The surface this nanobody covers is built from helices and the loops between them, with hydrophobic side chains lying beside polar and charged ones. It belongs to a DUF86 domain-containing protein from an unclassified Devosia.

Target sequence: MIDERLAVYLDVMKDASAHAMAFVEGLSKDEFLRDEKTKAAVAMCFIRIGEGTARIEQRLPDFIAGHPDWPWNEIRAMRNRSAHDYEQLNFDTIWVTLHTSVPRLYALIDALGPLDPRDHSGS

Starting nanobody: QVQLQESGGGLVEAGGSLRLSCLGSGLIPNLLDMGWFRQAPGKEREFVASINAIWGTTNYADSVKGRFTISRDNAKNTVYLQMSSLKPEDTAVYYCAGLDHLNRYVWGQGTQVTVSS

A model of the two together, with the target as the first chain:
Amino acid sequence: MIDERLAVYLDVMKDASAHAMAFVEGLSKDEFLRDEKTKAAVAMCFIRIGEGTARIEQRLPDFIAGHPDWPWNEIRAMRNRSAHDYEQLNFDTIWVTLHTSVPRLYALIDALGPLDPRDHSGS
Amino acid sequence: QVQLQESGGGLVEAGGSLRLSCLGSGLIPNLLDMGWFRQAPGKEREFVASINAIWGTTNYADSVKGRFTISRDNAKNTVYLQMSSLKPEDTAVYYCAGLDHLNRYVWGQGTQVTVSS
């Protein structure tokens, strides 16, 4: 049985992951590091992924426990818990994460199939 | 693979200071979360401080708040632990640890800190 909140949280995370990958498509690392607009857009995507993760952890911990093969430590590390200082961001590490953890997260969510609650109700 | 190398340990008198360094190296040296743990003889390894590699958010064990400061140098893939007002109870092997991009924690070999009375 799919919780409607879970479907919303995962869909936001999937969408943010897709946007982050699209924003850097065709860029080299050096081009990314010099592109302040793209860096800001990617940072916002990371914030959205992290907020979805936080809500799943708080409200739906059984999903996390049911998916121990997901890279939850990496996903949590993308979460901004209390930072207000944009200049503290490490865009070298964000670049690596965009090409490793983000595509993997997208693929994991996509592999769940349709997140429509009607497709999973009554299980 | 990432390798972590600690340095800066040694013998110091109570009330003194030390700065530990942890260098990340290897194929993908960028780690997501980095931090320091310590283990005194006969005791469990305990958390000391951490820094998130993306956001720079820090966290400290209550026993070291106000005395220890974790920081990073992104260009060098290095994390530092500035230890001040050291006490004999801070005596331990200090380990650097970090989260890689394969959802695994990587550990250094440790560096000894000894605080004499």
């Amino acid at each position: 049985m799919i919780d409607e909140r879970l479907a919303v949280y995962l869909d936001v995370m999937k969408d943010a992951s897709a946007h982050a990958m699209a924003f850097v498509e065709g860029l080299s690392k050096d081009e990314f590091l010099r592109d302040e607009k793209t860096k800001a857009a990617v940072a916002m995507c990371f914030i959205r992924i992290g907020e979805g993760t936080a809500r799943i952890e708080q409200r739906l911990p059984d999903f996390i426990a049911g998916h121990p093969d997901w890279p939850w430590n990496e996903i949590r590390a993308m979460r901004n818990r209390s930072a207000h200082d944009y200049e503290q961001l490490n865009f070298d590490t964000i670049w690596v994460t965009l090409h490793t953890s983000v595509p993997r997260l997208y693929a994991l969510i996509d592999a769940l199939g349709p997140l429509d609650p009607r497709d999973h109700s009554g299980s | 693979q990432v390798q972590l190398q600690e340095s800066g340990g040694g013998l110091v008198e109570a009330g003194g200071s030390l700065r530990l360094s942890c260098l990340g190296s290897g194929l993908i040296p960028n780690l997501l979360d980095m931090g320091w743990f310590r283990q005194a003889p006969g005791k469990e390894r305990e958390f000391v401080a951490s820094i998130n590699a993306i956001w720079g958010t820090t966290n400290y064990a209550d026993s070291v708040k106000g005395r220890f400061t974790i920081s990073r140098d992104n260009a060098k893939n290095t994390v530092y632990l500035q230890m001040s007002s050291l006490k004999p109870e801070d005596t331990a092997v200090y380990y650097c640890a970090g989260l890689d991009h394969l959802n695994r924690y990587v550990w250094g070999q440790g560096t000894q800190v000894t605080v004499s009375s």

Every structure and effect described here comes from a computer's prediction, not from a measurement. Numbering runs sequentially along each chain rather than by an antibody scheme, and residues are the binder's unless marked as the target's. Each design builds on the best one so far, called the parent.

## Reworking CDR2

What does A53→G/G56→Q/T57→S do? The trio is predicted to be very helpful, and it becomes the parent. Where G56 only brushed target Q88, glutamine hydrogen-bonds to that residue's backbone and rests against target N90. G53 keeps a backbone hydrogen bond to target N90 and adds one to target T93, while framework residues R72 and N74 each lose a contact. The new bonds may explain the gain, though this design cannot separate the three changes.

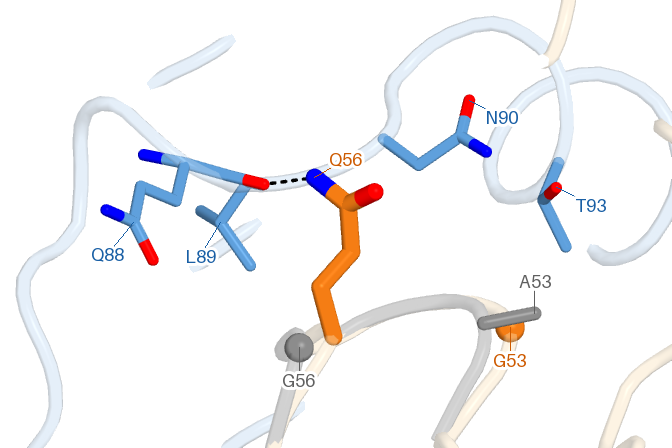
A53→G/G56→Q beside target Q88, N90 and T93, with old side chains gray, new ones orange and target residues blue. In every panel, a dashed line is a polar contact in that particular model; the description keeps to bonds found in a majority of the models.

## Two aromatics and a valine

How does G53→Y/I54→V/Y105→W fare? It is expected to be a much weaker binder, with no reliable placement on the target. In the parent, the backbones of G53 and I54 both bond to target N90, and Y105 in CDR3 lies against target N73. Tyrosine may crowd that close backbone approach, but either other change could be responsible.

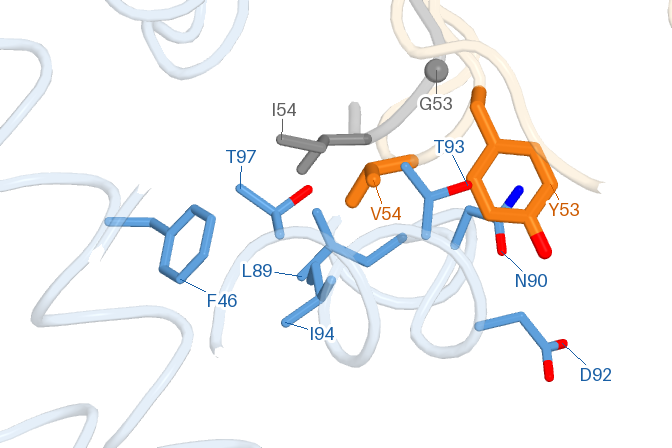
G53→Y/I54→V overlaid on the parent's pose, near target F46, N90 and I94.

## Tryptophan at 54

What about I54→W alone? It is predicted to be very harmful, leaving the binding position uncertain. Isoleucine nestles among target F46, M78 and I94. Tryptophan is also hydrophobic, but its broad, rigid rings probably do not fit the same space.

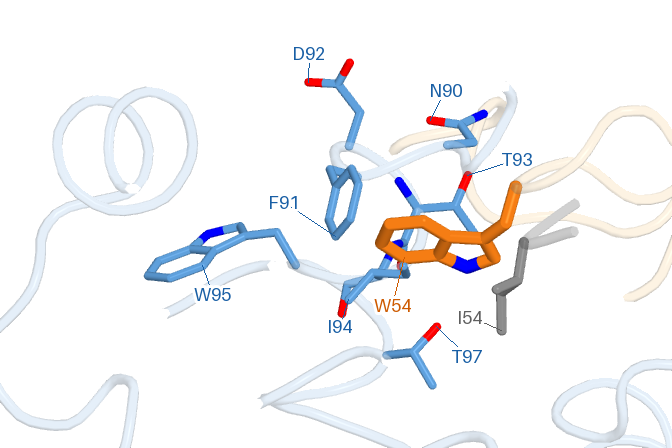
I54→W overlaid on the parent's pose, near target N90, I94 and T97.

## Methionine in CDR1

Does L32→M matter? Yes, predicted binding falls sharply, and no dependable complex emerges. Leucine sits against target E74, A77 and T97. Methionine is similar in size but unbranched and more flexible, which suggests that shape counts here as well as hydrophobicity.

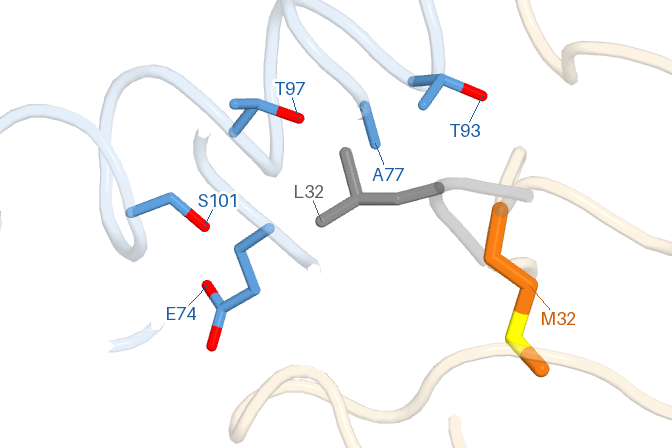
L32→M overlaid on the parent's pose, near target E74, A77 and T97.

## Serine in CDR3

What follows from H101→S? A far weaker binder is expected, and its placement is unresolved. Histidine lies across target V96, T97 and T100 and hydrogen-bonds to target T97. Serine can form hydrogen bonds too, but is probably too small to cover this stretch of helix.

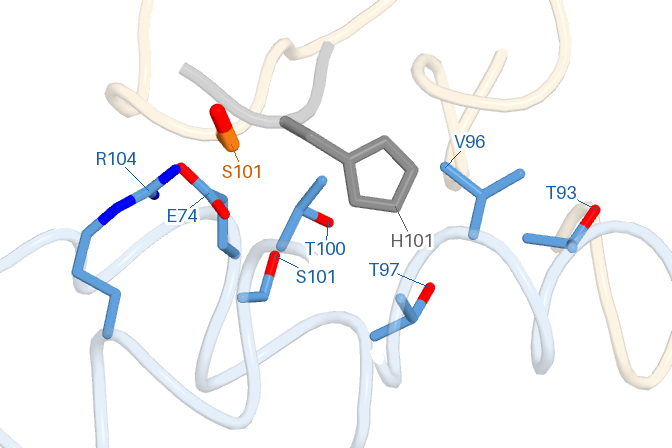
H101→S overlaid on the parent's pose, near target V96, T97 and T100.

## A change in each loop

How does L31→T/N52→L/Y105→N compare? The set is predicted to be very harmful, with no trustworthy pose. N52 hydrogen-bonds to the backbone of target A77, which a leucine side chain cannot do. That is one plausible cause, although the design also replaces the ring against target N73 and the leucine grazing target T93.

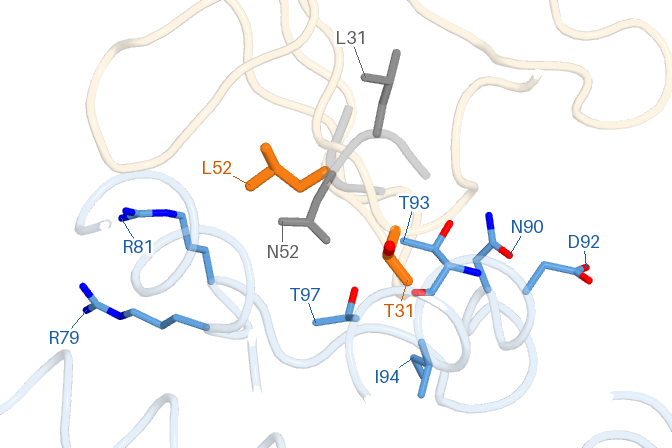
L31→T/N52→L overlaid on the parent's pose, near target R79, N90 and T93.

## Serine at 29

Does P29→S in CDR1 make a difference? It is predicted to be harmless but no real help, so the parent stays. Proline has no consistent contact, whereas serine meets target D92 and bonds through its backbone to target T93. Elsewhere, R72 gains a bond to target T93 and W55 loses touch with target Y86. Extra contacts need not add up to a better design.

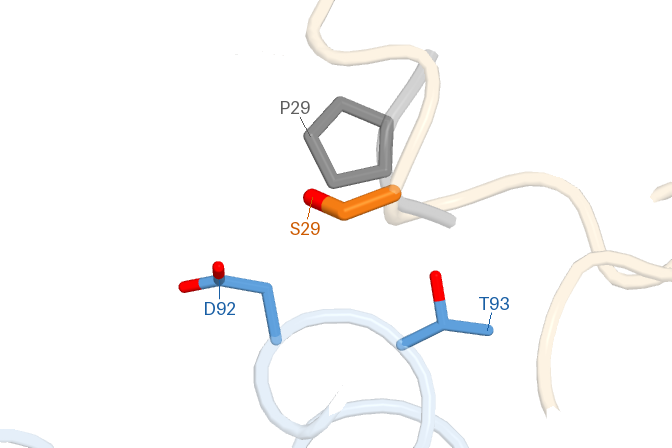
P29→S beside target D92 and T93.

## Positions 31, 57 and 105

What happens with L31→M/S57→R/Y105→I? Binding is expected to be much weaker, and the nanobody cannot be placed with confidence. S57 just reaches target S82, in a loop that also carries target R79 and R81. Another arginine could bring crowding or charge repulsion, though the other two changes may share the blame.

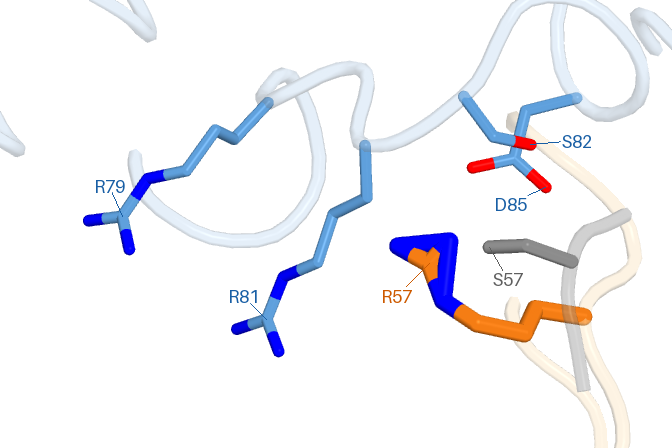
S57→R beside target R79, R81, S82 and D85.

## CDR1 and CDR3 together

And P29→S/L32→I/L102→F? This combination is predicted to be helpful, and all three changes carry forward. S29 again meets target D92 and T93. I32 keeps target A77 but gives up target E74 and T97, the latter now touched by I54. F102, like the leucine before it, only skims the surface, and N103 loses bonds to target N73 and E74. These contacts do not readily explain the gain.

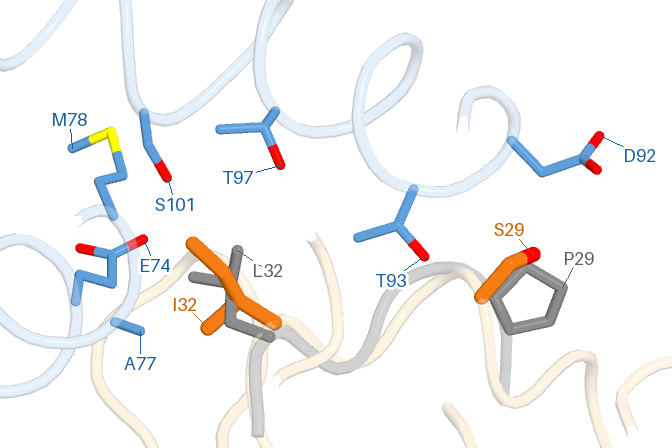
P29→S/L32→I beside target A77, D92, T93 and T97.

## Proline, serine and phenylalanine

Where does S29→P/F102→S/Y105→F lead? To a much weaker predicted binder. Proline, which has no backbone NH to donate, loses the bond to target T93 and the packing against target D92. S102 stays marginal, and F105 still meets target N73. Since proline and serine were about equal at 29 in the earlier parent, that position may not be the whole story.

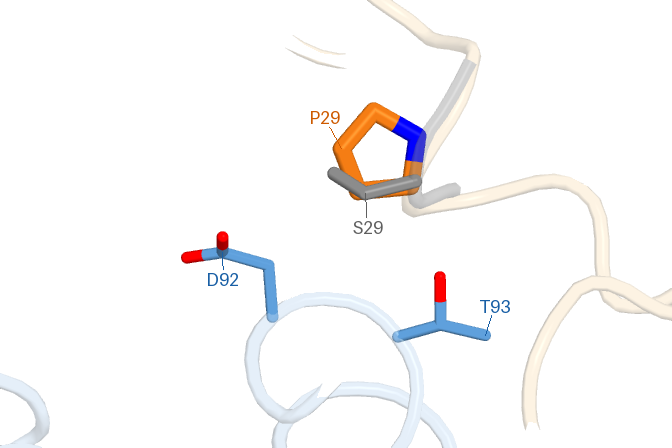
S29→P beside target D92 and T93.

## Exchanging hydrophobic residues

What is the effect of L31→F/L99→I/F102→I? It is predicted to be very harmful, and no convincing pose results. Of the three original residues, only L99 presses against the target, at its N73. Isoleucine branches closer to the backbone and might disturb that fit, but the lightly touching positions could matter for loop shape.

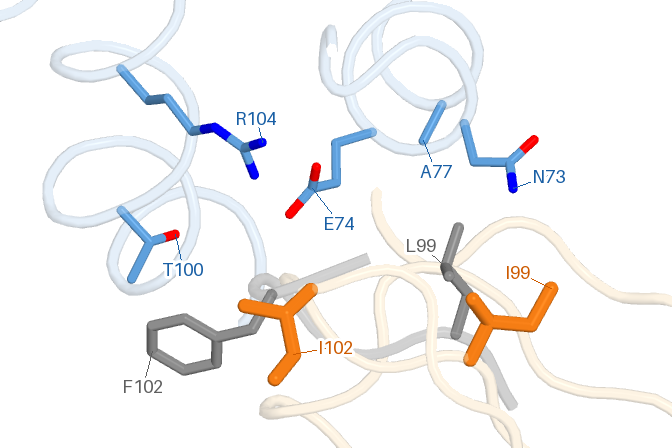
L99→I/F102→I beside target N73, E74, T100 and R104.

## Positions 32, 56 and 105

How about I32→L/Q56→G/Y105→R? This design is expected to bind far more weakly. Leucine regains target E74, but glycine gives up glutamine's hold on target Q88 and N90, and arginine fails to replace tyrosine against target N73. Those losses are plausible causes, though neither is tested alone.

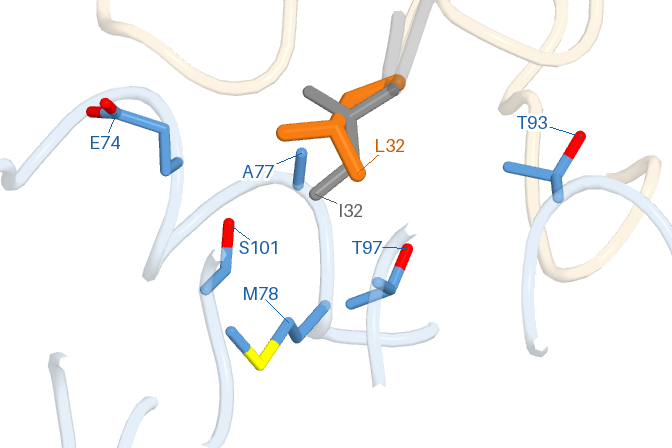
I32→L beside target E74, A77 and T97.

## One methyl group

Does S57→T, a return to the starting residue, register? It does, as a large predicted loss. Both side chains merely graze the target, yet with threonine G53 loses its bond to target T93, I54 loses target T97, and W55 loses target F46. The extra methyl seems to alter how the rest of CDR2 sits.

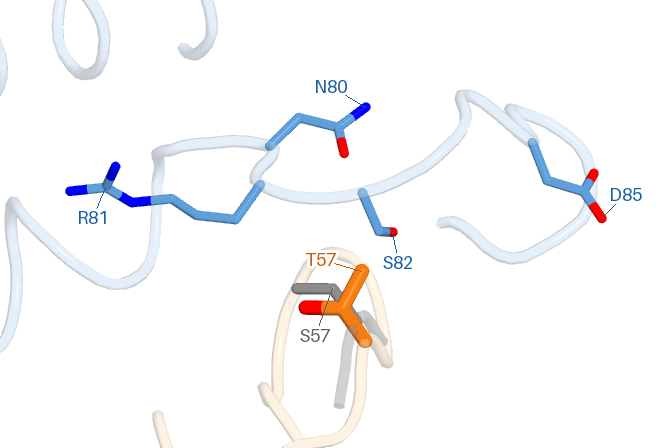
S57→T beside target R81, S82 and D85.

## Three polar side chains

What comes of G53→T/F102→H/N103→R? Together they are predicted to be very harmful, leaving no clear binding arrangement. Threonine adds bulk where G53's backbone approaches target N90 and T93, and arginine is much longer than the asparagine resting on target P71. Crowding at either site is possible, and a role for H102 cannot be excluded.

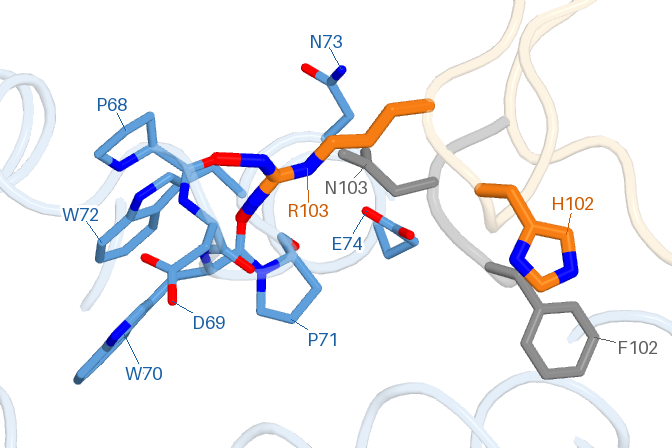
F102→H/N103→R beside target P71, N73 and E74.

## Glycine at 29

What does S29→G do on its own? A much weaker binder is expected. The packing against target D92 and the backbone bond to target T93 fade to glancing contacts, and N103 leaves target P71. Glycine still has the backbone atoms for that bond, so its flexibility may be what loosens the loop.

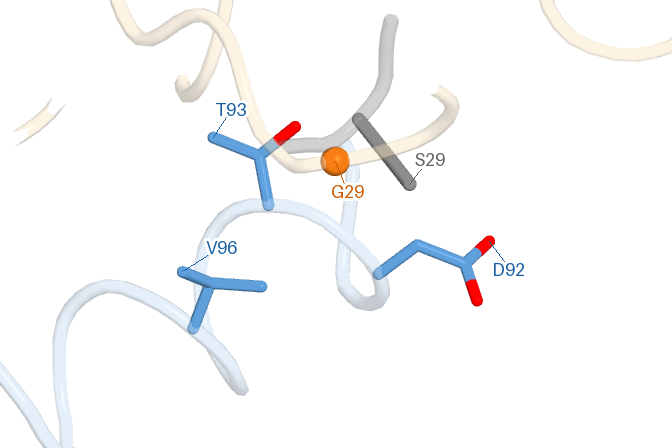
S29→G beside target D92, T93 and V96.

## Positions 29, 54 and 102

How does S29→H/I54→G/F102→V turn out? It is predicted to be very harmful, with the pose left in doubt. Glycine removes the entire side chain that lay among target F46, M78, I94 and T97. Leaving that largely hydrophobic patch unfilled is a likely cost, though it is entangled with the other two changes.

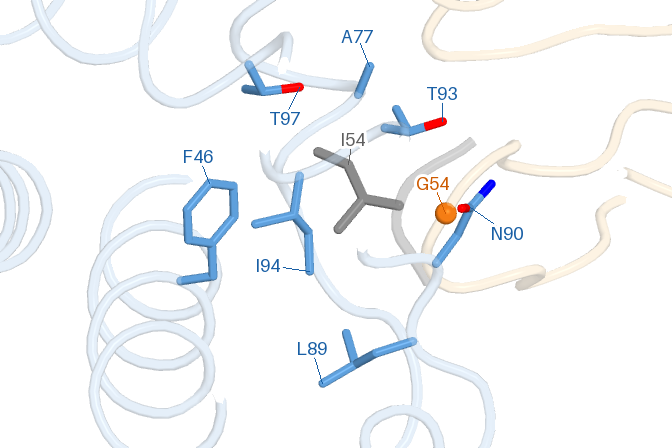
I54→G overlaid on the parent's pose, near target F46, I94 and T97.

## Asparagine at 29

What about S29→N? It is expected to be a stronger binder, and the change is kept. Asparagine preserves serine's contacts with target D92 and T93 and adds side-chain hydrogen bonds to target N90 and T93. Its longer amide, both donor and acceptor, probably reaches partners that serine cannot. The backbones of H101 and N103 also gain bonds to target R104 and E74, respectively.

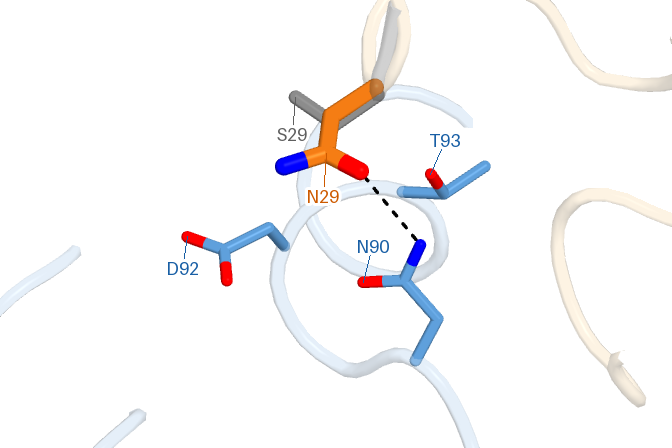
S29→N beside target N90, D92 and T93.

## What this target wants

The S29→N design is the best overall, with a confidently modelled interface and far stronger predicted binding than the start. In all, it carries P29→N/L32→I/A53→G/G56→Q/T57→S/L102→F.

Final sequence: QVQLQESGGGLVEAGGSLRLSCLGSGLINNLIDMGWFRQAPGKEREFVASINGIWQSTNYADSVKGRFTISRDNAKNTVYLQMSSLKPEDTAVYYCAGLDHFNRYVWGQGTQVTVSS

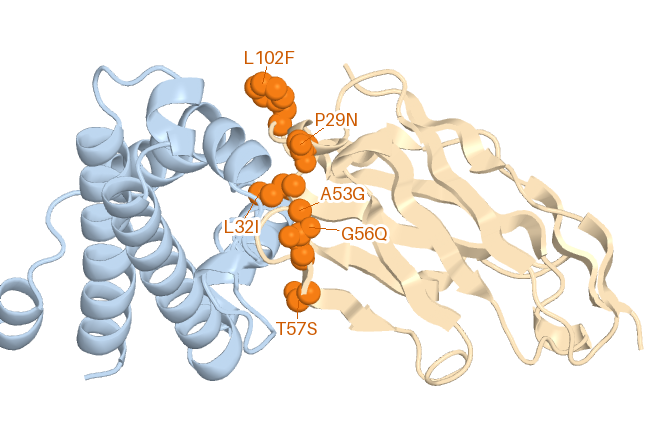
The whole final complex, with the target pale blue, the binder pale orange and side chains that differ from the start as orange spheres.

The predictions favor a hydrophobic center in CDR2: a medium, branched I54 against target F46, M78 and I94, beside W55, which is never varied but spreads over target F46, I47, M78 and L89. Around it they favor hydrogen bonds, from N29 to target N90 and T93, from the G53 backbone to target N90, and from the amides of N52 and Q56 to the target's backbone. Position 57 does best as serine, despite hardly touching the target.

Along the helices, the preference is for a branched hydrophobic residue at 32 against target A77, and for histidine at 101 to both cover and bond to target T97. L99, N103 and Y105 line target P71, N73 and E74, although they are only varied alongside other changes.

The single changes argue against tryptophan at 54, methionine at 32, serine at 101, threonine at 57 and glycine at 29. The combined changes suggest, less firmly, avoiding bulk at 53, glycine at 54 or 56, and the loss of tyrosine at 105.